A histidine, set in a loop beside a phenylalanine, was the most distinctive residue at this largely nonpolar site on SSC5D, a soluble scavenger receptor cysteine-rich domain-containing protein. The binder was a nanobody. All structures and binding effects here were model predictions, and experiments might show otherwise.

Target sequence: QVRLVNGPNRCAGRVEVLHEQQWGTVCDDSWDLKDAKVVCQQLGCGTAVSVPHQAHFGPGSDPIWLDDVECTGTETTFSQCGLRSWGLHNCNHEEDAGVVCSGASEMLS

Starting nanobody: QVQLVESGGGLVQVGGSLRLSCVVSGSISSIYFLGWYRQAPGKRREMVADILFENFAIYAGSVKGRFTISRDNAKKTSYLQMNNVKPEDTGVYYCRLGGLDEYWGQGTQVTVSS

Backbone model:
């Protein structure tokens, strides 16, 4: 399960992933538009438009769940992507990944 | 061809104010950040402020409460209002457009003097 937080609406923000009943962040190492595309499609937020790095939407809280995520861009859910060991990373929260989806503009008001 | 043109840089006294503008020309998507980065001599380029749409602004901690970013989507222009400037605000200020692609302006020099 994935969500976008601390942005203008549910279709843009910091990426957080639910694992072991706890929301955690994703490191921006190797985070790219292909990874964002899967997140946006899973959330019903259209296509990926931007992948802001370096905690552009603010730092999250522990844990940092994922680093080096490798989606092909064709997965239907984020859990189908190439995920490494949960909790294994060399990052800090100044590197939390973000996503802007095309659906973010449709939610303005 | 997308181009970003900064203006408004120059010399400003400590505690003073300066307003920077960045005009975007060319064909671009509808969703993009249009913000400001700066680089002081011997330092890495750092984000100063960014804005998505006309109503979602993000600031570096060092400028919060002193700088205000805004944008006018009809004019494709981003503004950075710099108030209560300090010597550490000296540097080249770059406009950045961040969407599907990334574009940078040429930079405009801001020099804070006592």
């Amino acid at each position: 399960q994935v969500r976008l937080v601390n942005g203008p609406n549910r279709c843009a923000g910091r990426v957080e992933v639910l694992h072991e009943q706890q929301w955690g962040t994703v490191c921006d190492d190797s985070w790219d538009l292909k990874d964002a595309k899967v997140v946006c499609q899973q959330l019903g937020c259209g296509t990926a438009v931007s992948v802001p790095h370096q905690a552009h939407f603010g730092p999250g809280s522990d844990p940092i769940w994922l680093d080096d995520v490798e989606c092909t861009g064709t997965e239907t859910t984020f859990s189908q992507c190439g995920l490494r060991s949960w909790g294994l990373h060399n990052c800090n929260h100044e590197e939390d990944a973000g996503v802007v989806c095309s659906g973010a503009s449709e939610m303005l008001s | 061809q997308v181009q970003l043109v900064e203006s408004g840089g120059g010399l400003v006294q400590v505690g003073g104010s300066l307003r920077l503008s960045c005009v975007v020309s060319g064909s671009i998507s509808s969703i993009y950040f249009l913000g400001w980065y700066r680089q002081a001599p011997g330092k890495r380029r750092e984000m100063v402020a960014d804005i998505l749409f006309e109503n979602f602004a993000i600031y570096a901690g060092s400028v919060k409460g002193r700088f205000t970013i805004s944008r006018d989507n009809a004019k494709k222009t981003s503004y950075l209002q710099m108030n209560n400037v300090k010597p550490e605000d000296t540097g080249v200020y770059y406009c950045r457009l961040g969407g599907l692609d990334e574009y940078w302006g040429q930079g405009t020099q801001v020099t804070v003097s006592s």

Numbering runs sequentially along each chain, without an antibody scheme. Each variant was built on the best design so far, called the reference, and compared with it.

## Variant 1

The binder swaps Leu52→Tyr, Gly99→Asn and Leu100→Arg were evaluated together, and the result was predicted to bind far more loosely than the reference. No reliable pose emerged. Leu52 in CDR2 had rested on the target's Val100, while in CDR3 Gly99 had grazed target Val49 and Ser50, and Leu100 had lain against Val49 with a hydrogen bond between their backbones. Added bulk and charge may have suited these valines poorly, but no swap could be singled out.

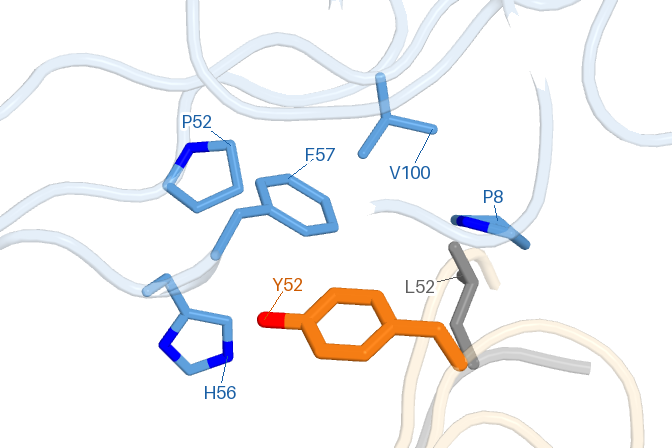
Leu52→Tyr laid onto the earlier pose near target Pro52, Phe57 and Val100, with the old side chain gray, the new one orange and target residues blue. Only one of the repeated predictions is pictured each time, with dashes for its possible hydrogen bonds; the discussion ignores those that don't recur across predictions.

## Variant 2

For Gly99→Gln, the predicted outcome was much looser binding. The binder's glycine had only brushed target Val49 and Ser50, yet with glutamine the complex could not be placed with confidence. CDR3 may have depended on glycine's flexibility or small size there.

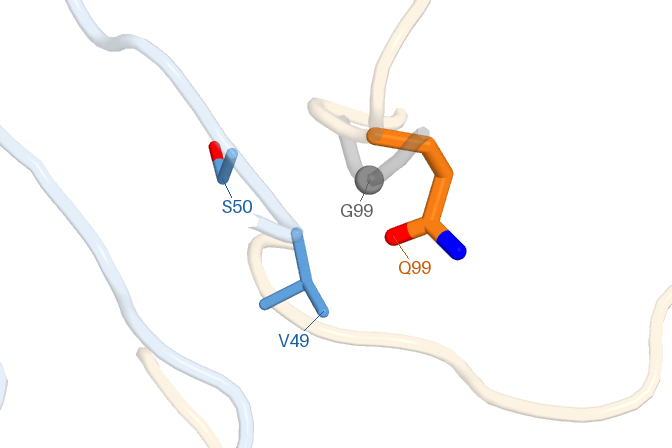
Gly99→Gln beside target Val49 and Ser50.

## Variant 3

What Ile31→Ala, Asp50→Ser and Leu52→Phe produced was far weaker predicted binding. The binder's Ile31 in CDR1 had touched target Val49, Ser102 and Ser105, its Asp50 in CDR2 had hydrogen-bonded to target His56, and its Leu52 had met target Val100. With all of these altered and no dependable pose, the cause remained open.

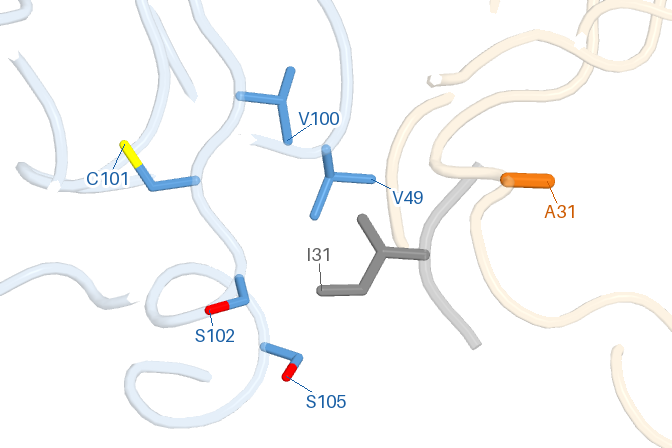
Ile31→Ala laid onto the earlier pose near target Val49, Ser102 and Ser105.

## Variant 4

With Phe33→Ser, predicted binding went down sharply. This CDR1 ring had nestled among target Pro52, His56, Phe57 and Val100. Serine, small and polar, probably left that space unfilled, and no clear binding mode survived.

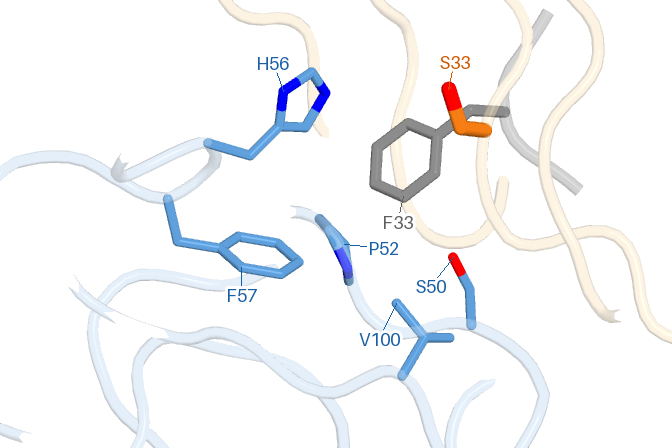
Phe33→Ser laid onto the earlier pose among target Pro52, His56, Phe57 and Val100.

## Variant 5

The predicted consequence of Ile31→Leu was weakened binding. The binder's leucine still met target Val49 and Ser102 but lost Ser105. Since the two side chains are isomers, the position of the branch probably mattered more than size.

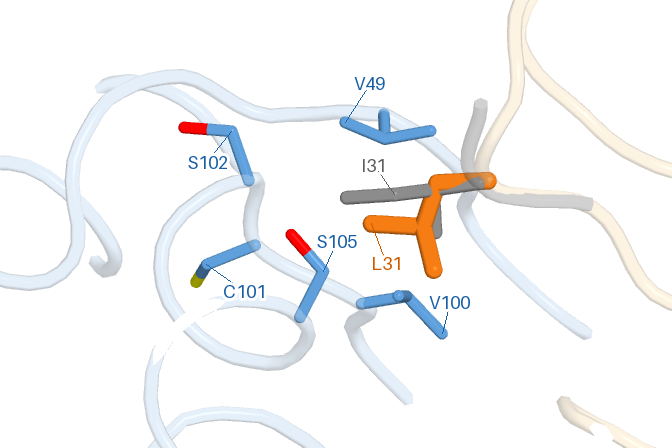
Ile31→Leu near target Val49, Ser102 and Ser105.

## Variant 6

When Phe33→Thr was introduced, the complex was predicted to be far weaker, and its arrangement became uncertain. Threonine offers a methyl group that serine lacks, but that was apparently no substitute for a flat ring against target Pro52, His56, Phe57 and Val100.

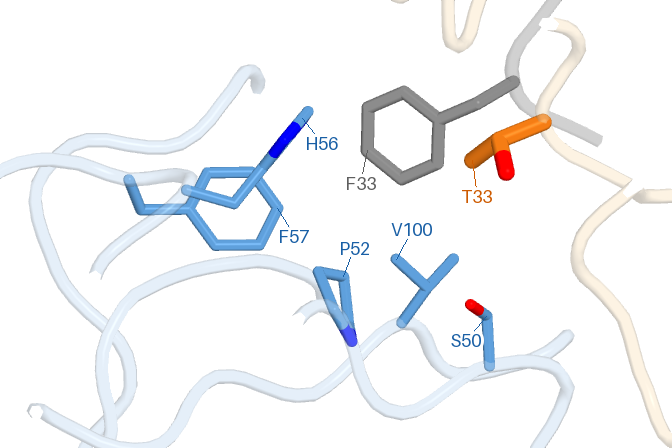
Phe33→Thr among target Pro52, His56, Phe57 and Val100.

## Variant 7

Ile31→Val, Leu52→Gly and Phe56→Trp were evaluated next, and this binder was expected to hold the target far more loosely. The first two swaps removed nonpolar bulk facing target Val49 and Val100. The third enlarged a CDR2 ring that had lain on target Gly7, Pro8 and Phe57. Gaps or crowding were both plausible, and there was no trustworthy pose to distinguish them.

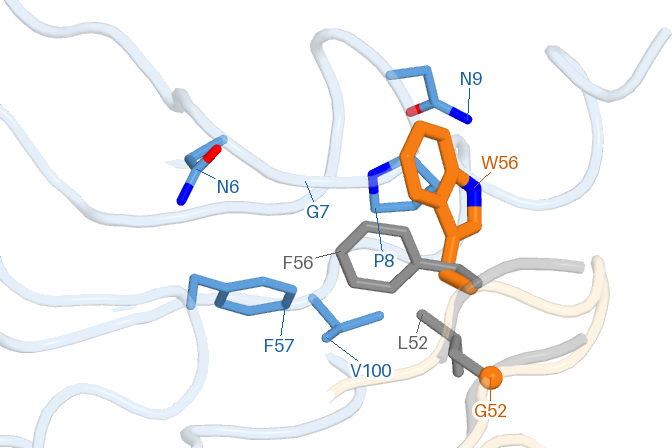
Phe56→Trp and Leu52→Gly laid onto the earlier pose near target Gly7, Pro8, Phe57 and Val100.

## Variant 8

For Phe33→Lys, the computed outcome was much looser binding, again without a settled pose. Lysine had the length that serine and threonine lacked, but it brought a flexible, charged chain to the mostly nonpolar hollow by target Pro52, Phe57 and Val100, where burying a charge was likely costly.

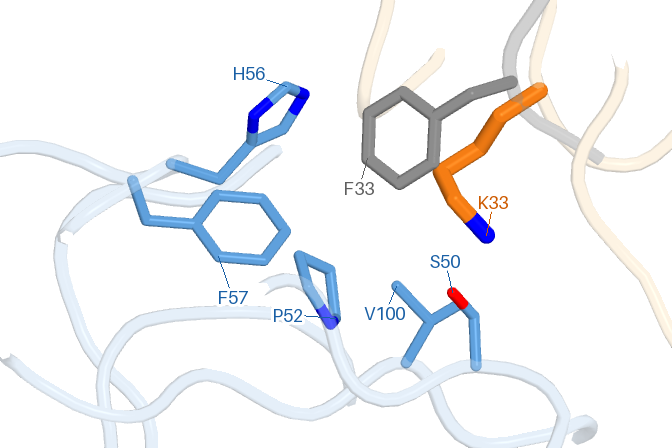
Phe33→Lys laid onto the earlier pose among target Pro52, His56, Phe57 and Val100.

## Variant 9

What Phe53→Leu produced was tighter predicted binding, and it became the reference. In CDR2, the phenylalanine had touched target Pro8, Ala104, Ser105 and Leu108, whereas leucine kept only Pro8 and Ser105. The binder's Phe56 gained target Asn6, but its Ile31 lost Ser102 and its Leu100 lost the backbone bond to Val49. These contacts did not explain the gain, though a smaller nonpolar group may have sat more easily beside the target's helix.

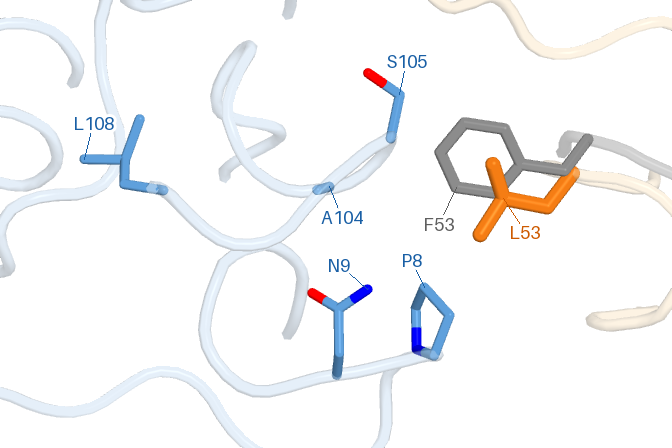
Phe53→Leu near target Pro8, Ala104, Ser105 and Leu108.

## Variant 10

With Gly99→Asn alone, predicted binding went down. Like glycine, the asparagine only skimmed target Val49 and Ser50. The binder's Leu100 regained its backbone bond to Val49 and reached target Leu33, so the contacts gave no reason for the decline. As with glutamine, replacing glycine may have strained the loop.

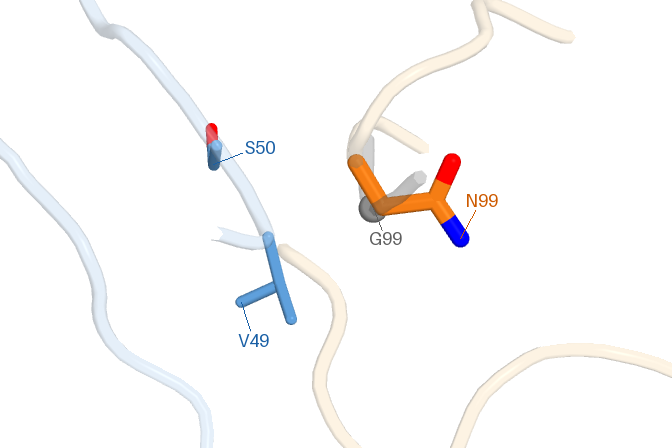
Gly99→Asn beside target Val49 and Ser50.

## Variant 11

The predicted consequence of Ser30→Tyr, Tyr32→Val and Gly99→Asn was strengthened binding, and all were carried into the new reference. In CDR1, Ser30 had merely grazed target Val49, while Tyr30 reached Leu108. Tyr32 had made no lasting contact, while Val32 settled on target Val49 and Val100. Asn99 stayed marginal.

Nearby, the binder's Phe33 gained target Ser50, its Leu52 gained Phe57, and its Leu53 traded Pro8 for Ala104, while its Ile31 lost some contact. Because Gly99→Asn had been unfavorable alone, the new nonpolar packing in CDR1 was the likelier source of the gain, though neither CDR1 swap was isolated.

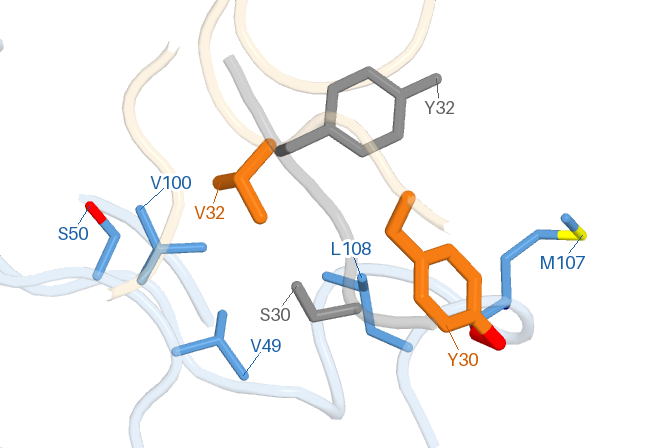
Tyr32→Val and Ser30→Tyr near target Val49, Val100 and Leu108.

## Variant 12

When Tyr30→Arg was introduced, the modelled complex was far weaker. Tyrosine had leaned on target Leu108, but arginine found no stable partner. The binder's Phe33 also lost target Phe57, and its Leu100 lost the backbone bond to Val49. This suggested that an uncharged ring against the helix helped steady the wider interface.

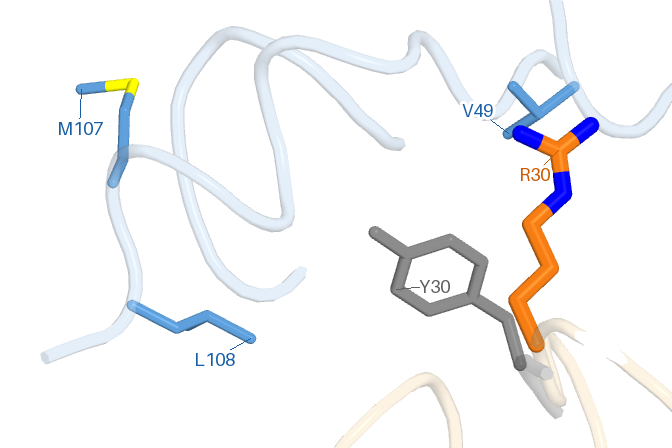
Tyr30→Arg near target Val49, Met107 and Leu108.

## Variant 13

The swap evaluated here was Gly98→His, and the resulting binder was predicted to be tighter, so it became the reference. This CDR3 glycine had brushed target Ser50, and histidine extended that light touch to Val51 and Pro52. The binder's Tyr30 gained target Val49, while its Ile58 lost Phe57. The ring may have filled spare room along the target loop, although such faint contacts explained little.

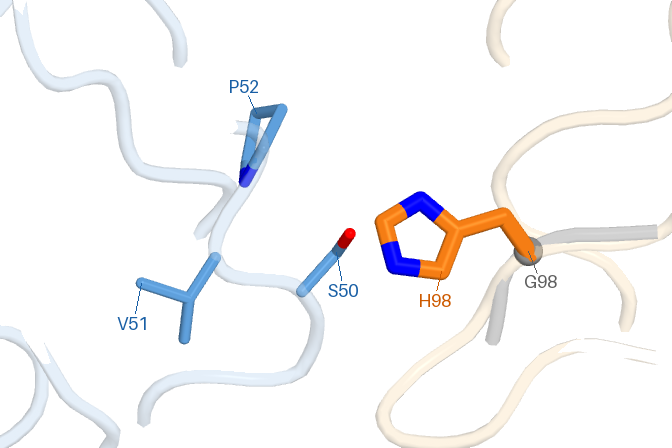
Gly98→His beside target Ser50, Val51 and Pro52.

## Variant 14

For Phe33→Tyr, the predicted outcome was far looser binding. The binder's phenylalanine had been surrounded by target Ser50, Pro52, His56, Phe57 and Val100, and merely adding a hydroxyl left no convincing pose. The hollow seemed to lack either the room or a polar partner for it.

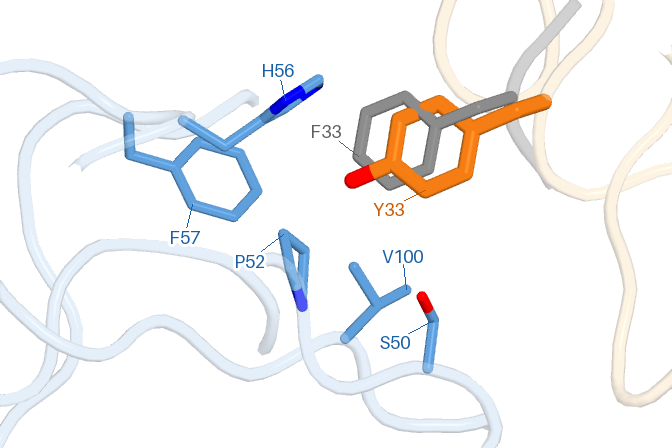
Phe33→Tyr among target Ser50, Pro52, His56, Phe57 and Val100.

## Variant 15

What Asp50→Ser produced was much weaker predicted binding, with no well-defined complex. The binder's aspartate had pressed against target His56 and hydrogen-bonded to it. Serine, shorter and neutral, probably could not replace that pairing, a loss that may also have contributed in variant 3.

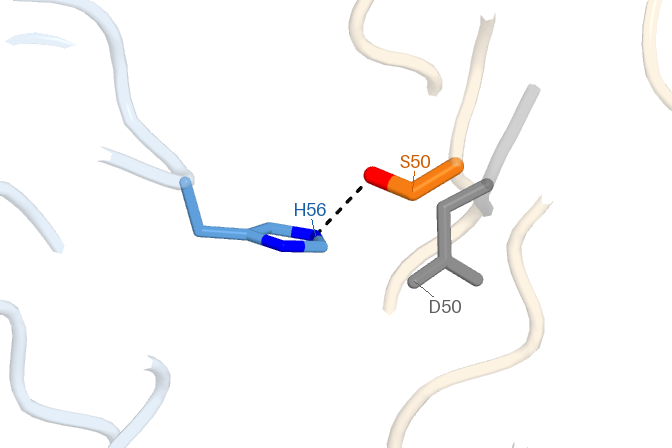
Asp50→Ser beside target His56.

## Variant 16

With Phe33→Asn, predicted binding fell steeply and the pose was unresolved. Asparagine's amide is flat, but it is small and polar beside the ring that had fitted among target Ser50, Pro52, His56, Phe57 and Val100. Like the other replacements, it apparently failed to match both the shape and the nonpolar character of that space.

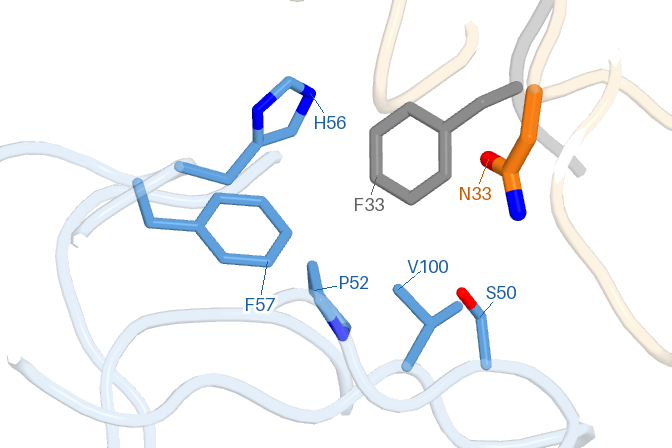
Phe33→Asn laid onto the earlier pose among target Ser50, Pro52, His56, Phe57 and Val100.

## What the predictions favored

The best design was variant 13, carrying Ser30→Tyr, Tyr32→Val, Phe53→Leu, Gly98→His and Gly99→Asn. It was predicted to bind far better than the start, with a confidently modelled interface.

Final nanobody: QVQLVESGGGLVQVGGSLRLSCVVSGSISYIVFLGWYRQAPGKRREMVADILLENFAIYAGSVKGRFTISRDNAKKTSYLQMNNVKPEDTGVYYCRLHNLDEYWGQGTQVTVSS

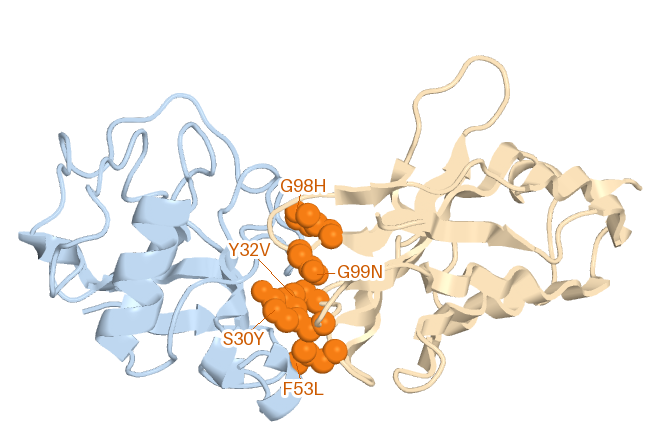
The whole final complex, with the target pale blue, the binder pale orange and side chains that differ from the start as orange spheres.

At the center, the predictions favored binder Phe33 in the hollow by target Pro52, His56, Phe57 and Val100, and binder Asp50 hydrogen-bonded to His56. Around them they favored uncharged packing: the binder's Tyr30 on target Val49 and Leu108, its Val32 on Val49, Ser50 and Val100, and its Leu53 along Ala104, Ser105, Met107 and Leu108.

The binder's Leu52 and Phe56 covered target Pro8 and Phe57, its Ile58 met His56, and its Leu100 lay on Leu33 and Val49 with a backbone bond to the latter, though none was tested alone. In CDR3, histidine was preferred to glycine at 98. Asn99 ended with a hydrogen bond to target Ser50 involving backbone, but showed no benefit by itself.

On the binder, the predictions argued against leucine at 31, glutamine at 99, arginine at 30, serine at 50 and, most consistently, anything smaller, charged or more polar in place of Phe33.